The surface this nanobody covers on its target, a DUF4189 domain-containing protein from the Rhizobium/Agrobacterium group, spans strands, helices and loops, mixing tryptophans and alanines with positively charged arginines.

Target sequence: MSNWKRTATAVISALAFLGLGAATAHADSFGAISLSPKTGATGWSYDYSSRSEADEVAQSHCDRNAGDCRVAIWFKNGCGAVARGADGGWGSNWAPGSRRAQRAALAACSNHSDSCRVIRWQCSGAN

Starting binder: ELQLVESGGGLVQAGGSLTVSCAASGFNFSAFNMGWSRQAPGKERELVAMIFGNGDRYYADTVEGRFTISRDNAKNTLYLQMNSLKPEDTAMYYCVAHDGGSPHDDPGDSEYWGQGTQVTVSG

Computed backbone of the complex, before any changes:
Amino acid sequence: MSNWKRTATAVISALAFLGLGAATAHADSFGAISLSPKTGATGWSYDYSSRSEADEVAQSHCDRNAGDCRVAIWFKNGCGAVARGADGGWGSNWAPGSRRAQRAALAACSNHSDSCRVIRWQCSGAN
Amino acid sequence: ELQLVESGGGLVQAGGSLTVSCAASGFNFSAFNMGWSRQAPGKERELVAMIFGNGDRYYADTVEGRFTISRDNAKNTLYLQMNSLKPEDTAMYYCVAHDGGSPHDDPGDSEYWGQGTQVTVSG
């Protein structure tokens, strides 16, 4: 008769708790693009450790040139883009790569304007 | 309420095939970018595939040529067909929905996840 009963219960519980703390070592890289819908001015940010920092930097950058800036898109470990048309309609989107982000932003913009063009794109933790 | 419910995961031998599905509700499905991400224990999440609102598709290099993403807008369902499965494909597979920005939307959260479906490849 061995003492094997003791070993089965202790191992599973301890490993589960310890595993939670070790699994999150990789840091996300946040970015954002802000836009003045009225003027088309932009601000942008990348390489921040949180969404709120990325948003604030992009917004402050845009605010230097316009009074109606808003965050148009945020992204992490990827790329964002903003497109705007001749009448001031706009759209934004994100993707893992810059080309796809730009195409997705054009598609979003096309629901609100004709002659959409990408006016800003930015990557954070990606290309 | 936006809801994403994955199904179709299971145990499969290396070299085999499996399809996972994601039933979506509570949003305009055809307008969202939809994707699959996966996470193995102790590893960071990996974006596996996306299908954009305009129909464009993206695949991670590790799965390109083996996996196919598709959507059925009439059924509000996203699919991932996985062929030539390898043990390194073992992970929890999550359905992810992404909203873009526009004059009518806030750029708010924009990223929504299901609870996942386990895929285990033995061999």
């Amino acid at each position: 008769m061995s003492n094997w009963k003791r070993t089965a219960t202790a191992v599973i519980s301890a490993l589960a708790f310890l595993g939670l703390g070790a699994a999150t070592a990789h840091a996300d890289s946040f970015g954002a693009i802000s836009l003045s819908p009225k003027t088309g001015a932009t601000g942008w940010s990348y390489d921040y450790s949180s969404r709120s920092e990325a948003d604030e930097v992009a917004q402050s950058h845009c605010d230097r040139n316009a009074g109606d800036c808003r965050v148009a898109i945020w992204f992490k470990n990827g790329c964002g883009a903003v497109a705007r048309g001749a009448d001031g309609g706009w759209g934004s989107n994100w993707a893992p790569g810059s080309r796809r982000a730009q195409r997705a932003a054009l598609a979003a913009c096309s629901n609100h304007s004709d002659s959409c063009r990408v006016i800003r794109w930015q990557c954070s933790g990606a290309n | 309420e936006l809801q994403l419910v994955e199904s179709g995961g299971g145990l499969v031998q290396a070299g085999g095939s499996l399809t996972v599905s994601c039933a979506a509700s509570g949003f305009n499905f055809s307008a969202f970018n939809m994707g699959w991400s996966r996470q193995a224990p102790g590893k960071e999440r990996e974006l596996v595939a996306m299908i954009f609102g305009n129909g464009d598709r993206y695949y991670a290099d590790t799965v390109e040529g083996r996996f196919t993403i598709s959507r059925d807008n009439a059924k509000n369902t996203l699919y991932l067909q996985m062929n030539s499965l390898k043990p390194e494909d073992t992970a929890m597979y999550y359905c992810v929905a992404h909203d873009g920005g526009s004059p009518h939307d806030d750029p708010g959260d924009s990223e929504y996840w299901g609870q996942g479906t386990q895929v285990t490849v033995s061999g």

All structures and outcomes here are computed rather than measured. Each variant is made from the incumbent, the best design so far, and compared with it. Numbering is sequential along each chain, and residues are the binder's unless assigned to the target.

Problem: Weaker or stronger: the binder with serine in place of Arg57 and asparagine in place of Tyr58?

Solution: Weaker, by prediction. CDR2, the second binding loop, loses a charge and an aromatic ring. Neither this variant nor the starting design can be placed reliably on the target, so contacts cannot say why.

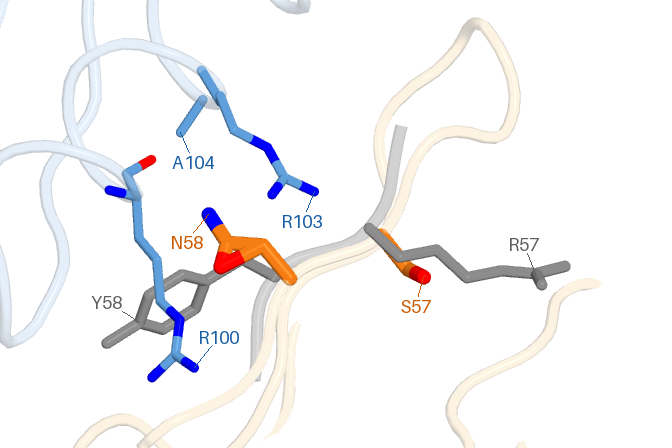
Ser57 and Asn58 (orange) with the old side chains (gray) and target Arg100, Arg103 and Ala104 (blue), the old binder overlaid on the new pose. Throughout, dashed lines are the polar contacts of just the one model drawn; the discussion ignores those that don't recur across predictions.

Problem: Is this binder improved by valine in place of Gly53?

Solution: It appears not; predicted binding worsens. Valine adds bulk to CDR2 and restricts its backbone, but the binder's placement is too uncertain to establish a cause.

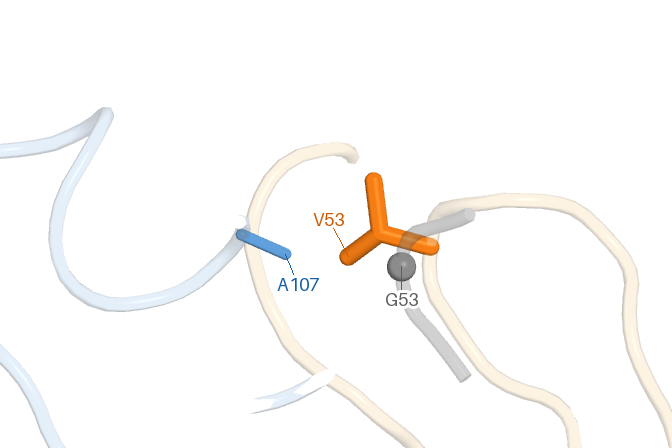
Valine in place of Gly53, old binder overlaid, with target Ala107.

Problem: How would leucine in place of His98 and tyrosine in place of Gly101 change engagement with the target?

Solution: They weaken modelled engagement. CDR3 loses a polar ring and a flexible glycine, and no trustworthy contacts show which matters.

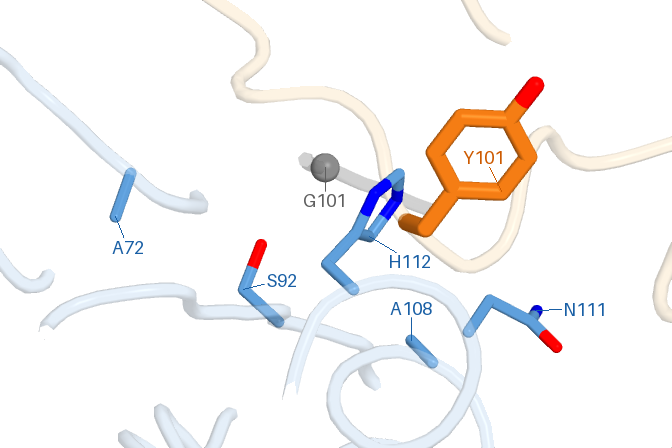
Tyrosine in place of Gly101, with target Ser92, Ala108 and His112.

Problem: Does the variant with alanine in place of Ser102 and glycine in place of Ser110 represent an improvement?

Solution: No, a predicted regression. Both swaps remove CDR3 hydroxyls, whose partners, if any, are unknown.

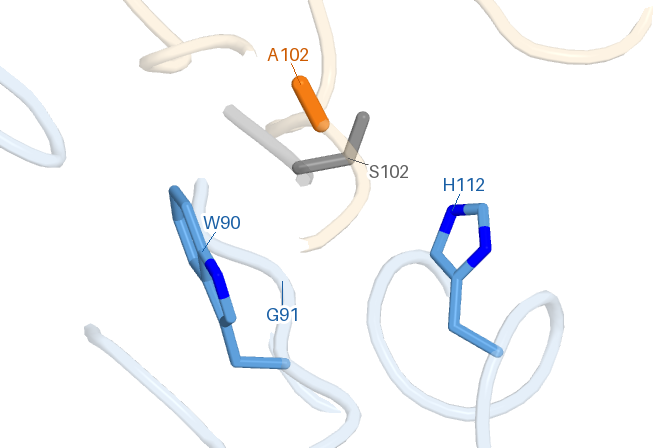
Alanine in place of Ser102, with target Trp90, Gly91 and His112.

Problem: Weaker or stronger: the binder with alanine in place of Gly100 and methionine in place of Ser102?

Solution: Weaker, as computed. CDR3 gains nonpolar bulk, but where that bulk sits on the target is unresolved.

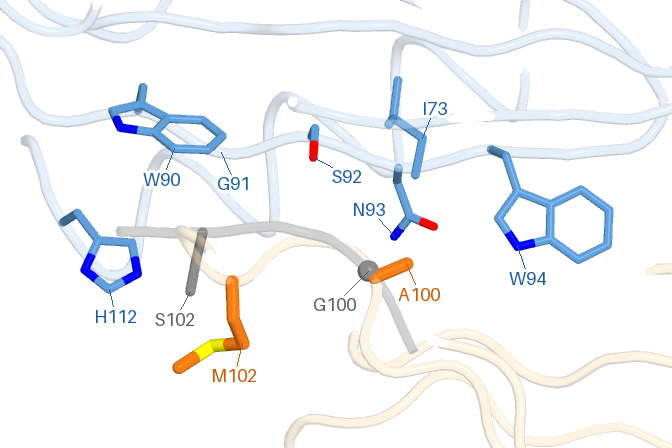
The swaps to Ala100 and Met102, with target Trp90, Trp94 and His112.

Problem: Is this binder improved by tyrosine in place of Ser102 and lysine in place of Ser110?

Solution: It appears not; modelled binding worsens. Small CDR3 residues give way to a ring and a positive charge, with no dependable structure to explain the loss.

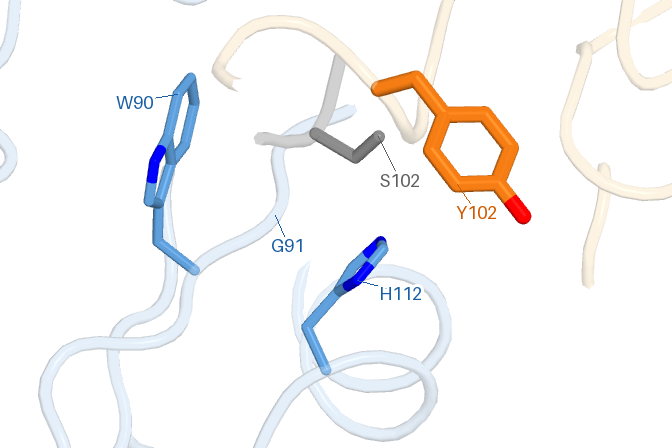
Tyrosine in place of Ser102, with target Trp90, Gly91 and His112.

Problem: How would asparagine in place of His98 change engagement?

Solution: It weakens predicted engagement. Contacts remain uncertain, but since asparagine also forms hydrogen bonds, polarity alone may not suffice at this CDR3 position.

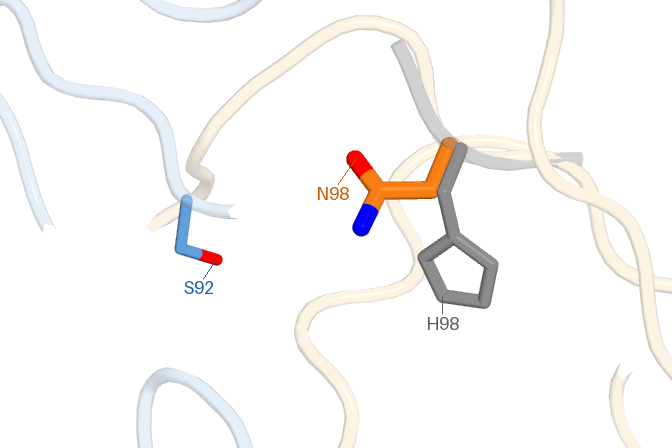
Asparagine in place of His98, old binder overlaid, with target Ser92.

Problem: Does the variant with methionine in place of Tyr58 represent an improvement?

Solution: No, a computed regression. Both variants lacking this CDR2 tyrosine fare worse, suggesting that its ring or hydroxyl is useful, though neither docks convincingly.

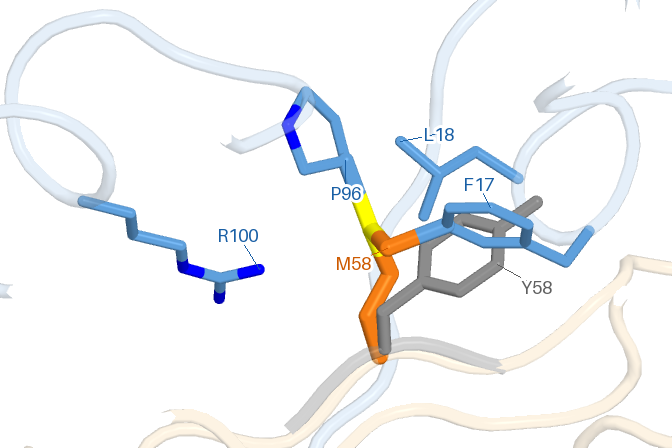
Methionine in place of Tyr58, old binder overlaid, with target Pro96 and Arg100.

Problem: Weaker or stronger: the binder with proline in place of Asn33 and alanine in place of Pro103?

Solution: Weaker, in the prediction. CDR1 gains a rigid residue while CDR3 loses one. The effects cannot be separated, and the binder's position is unsettled.

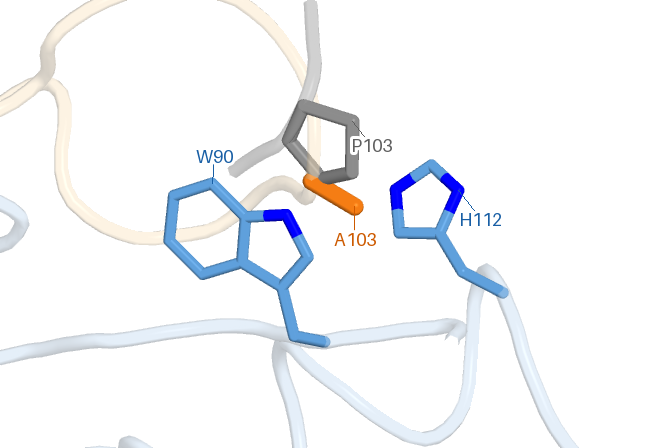
Alanine in place of Pro103, with target Trp90 and His112.

Problem: Is this binder improved by glutamate in place of Asp109?

Solution: It appears not; computed binding worsens. This CDR3 swap keeps the charge and lengthens the side chain by one carbon. No reliable contact accounts for the result.

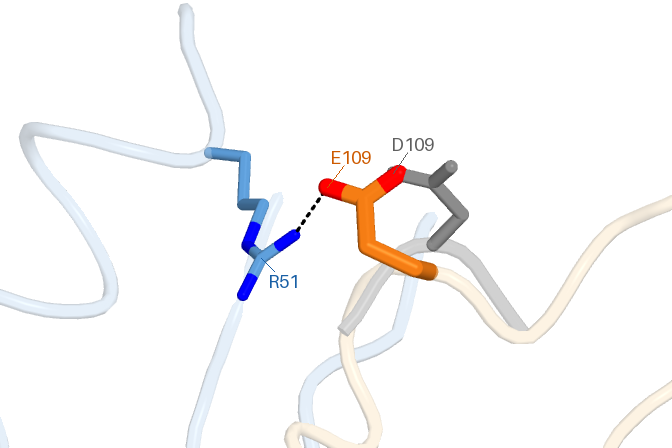
Glutamate in place of Asp109, with target Arg51.

Problem: How would leucine in place of Ser102 and phenylalanine in place of Ser110 change engagement?

Solution: They are expected to weaken it. CDR3 becomes more hydrophobic, but its contacts stay undetermined. The starting design remains the incumbent.

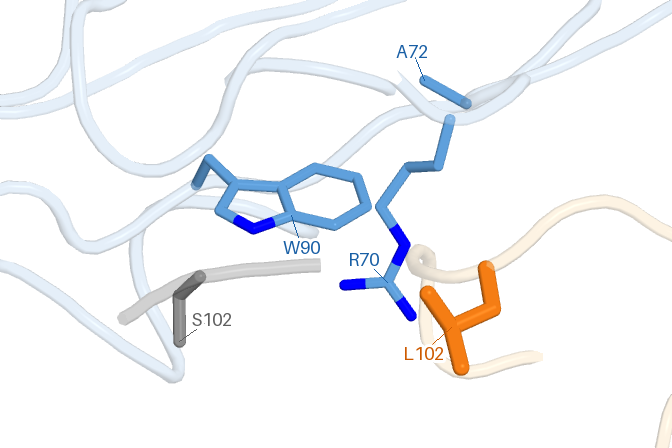
Leucine in place of Ser102, old binder overlaid, with target Arg70, Ala72 and Trp90.

Problem: Does the variant with proline in place of Asn33 and arginine in place of Asp99 represent an improvement?

Solution: Yes, a large predicted improvement, and both swaps are carried forward. The binder now takes a credible position, with Pro33 in CDR1 grazing target Asn93 and Ala104, and Arg99 in CDR3 brushing target Ser92 and Asn93. Such light contacts hardly explain the gain. A stiffer backbone and a reversed charge may instead reshape the loops. Neither swap can claim the credit alone, and Pro33 also appears in the losing variant with Ala103.

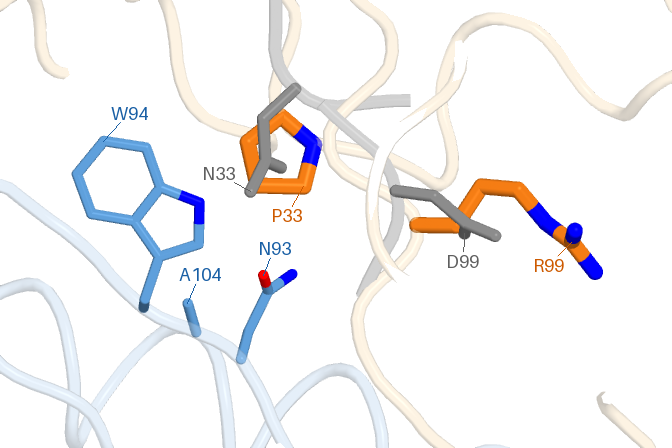
The swaps to Pro33 and Arg99, with target Asn93, Trp94 and Ala104.

Problem: Weaker or stronger: the binder with aspartate in place of Asn54?

Solution: Stronger, by prediction. Asn54 in CDR2 only skims target Arg103, whereas aspartate forms a salt bridge with it. The two side chains are nearly the same shape, so the added negative charge is the likely reason. Asp54 joins the incumbent.

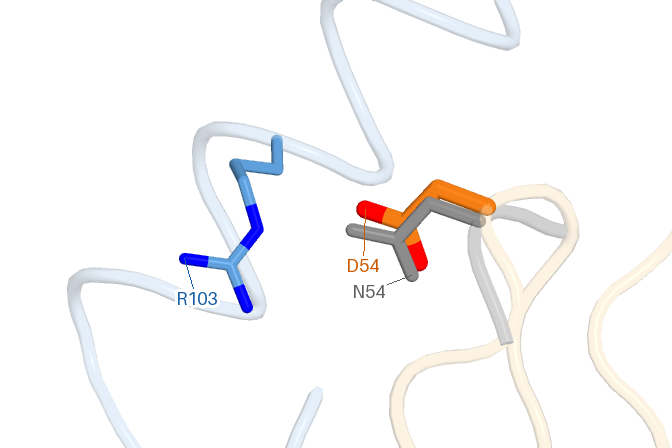
Aspartate in place of Asn54, with target Arg103.

Problem: Is this binder improved by lysine in place of Pro103?

Solution: It appears not; predicted binding worsens sharply. Pro103 in CDR3 rests against target Trp90 and His112, and lysine keeps only the tryptophan contact. New packing between binder Glu111 and target Trp94 does not compensate. Proline's compact ring probably both fits this spot and steadies the loop, which would also agree with the loss in the Ala103 variant. Pro103 stays.

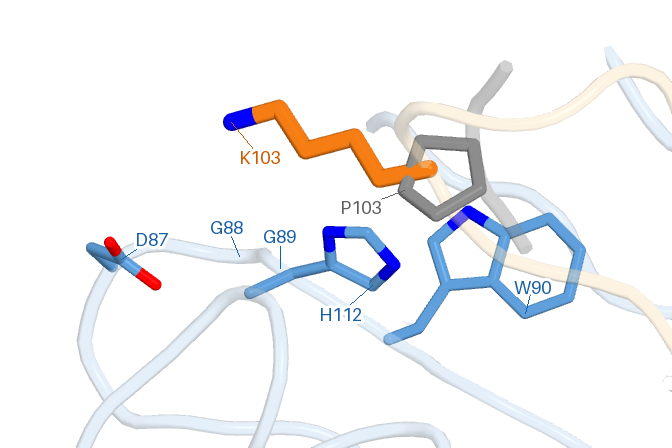
Lysine in place of Pro103, with target Asp87, Trp90 and His112.

Problem: How would tryptophan in place of both Phe52 and Asp105 change engagement?

Solution: It greatly weakens modelled engagement. Phe52 in CDR2 lies against target Ala95 and Arg100; tryptophan keeps both and adds target Pro96. In CDR3, position 105 makes a backbone hydrogen bond to target Arg70 before and after. The contacts therefore do not explain the drop. The larger rings may fit awkwardly, or losing an acid near an arginine may be costly. Neither swap is kept.

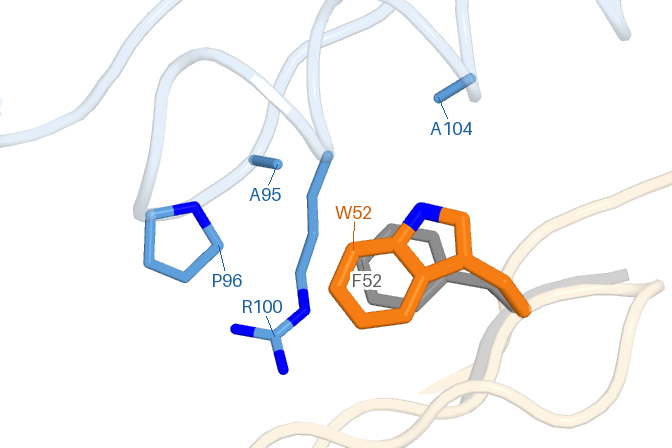
Tryptophan in place of Phe52, with target Ala95, Pro96 and Arg100.

Problem: Does the variant with leucine in place of Ser102 represent an improvement?

Solution: Yes, a predicted improvement, and it is kept. Serine sits against target His112, while leucine meets target Ala108, a suitably nonpolar partner on the helix. Elsewhere, framework Glu44 gains a salt bridge with target Lys76, framework Leu47 settles against target Trp94, and Pro103 gains a backbone hydrogen bond to target Arg70, suggesting a wider adjustment of the fit. The earlier losses with alanine, methionine, tyrosine and leucine itself here all involve a second swap and the starting design, so the benefit probably depends on context.

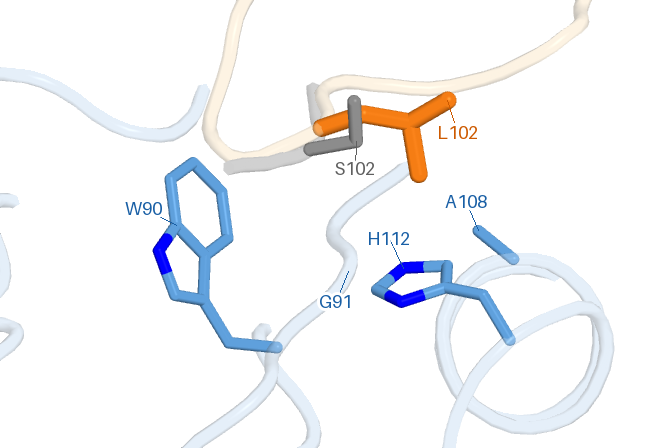
Leucine in place of Ser102, with target Trp90, Ala108 and His112.

The best design overall carries Pro33, Asp54, Arg99 and Leu102. Its interface is confidently modelled, and it is predicted to bind far better than the start.

Final binder: ELQLVESGGGLVQAGGSLTVSCAASGFNFSAFPMGWSRQAPGKERELVAMIFGDGDRYYADTVEGRFTISRDNAKNTLYLQMNSLKPEDTAMYYCVAHRGGLPHDDPGDSEYWGQGTQVTVSG

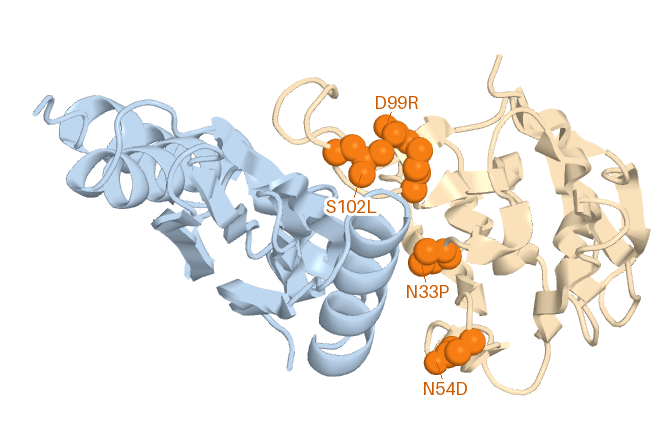
The final complex, with the target pale blue, the binder pale orange and side chains that differ from the start as orange spheres.

Against this target, the predictions favor an acidic CDR2 facing the helix arginines: Asp54 pairs with target Arg103, and Asp56 with target Arg100 and Arg103. They favor nonpolar and aromatic side chains nearby, with Leu47, Met50, Phe52 and Tyr58 together covering target Trp94, Ala95 and Pro96, and Phe32 against target Ala108 and Asn111.

In CDR3, they favor leucine at 102 against target Ala108 and proline at 103 against target Trp90 and His112. His98, Gly101, Asp105, Asp106 and Gly108 hold the loop to the target's strands through hydrogen bonds involving the backbone. Pro33 and Arg99 are best kept together despite their light contacts. The predictions argue against replacing Tyr58, His98 or Pro103 with the residues tried, and against valine at 53, glutamate at 109, or paired tryptophans at 52 and 105.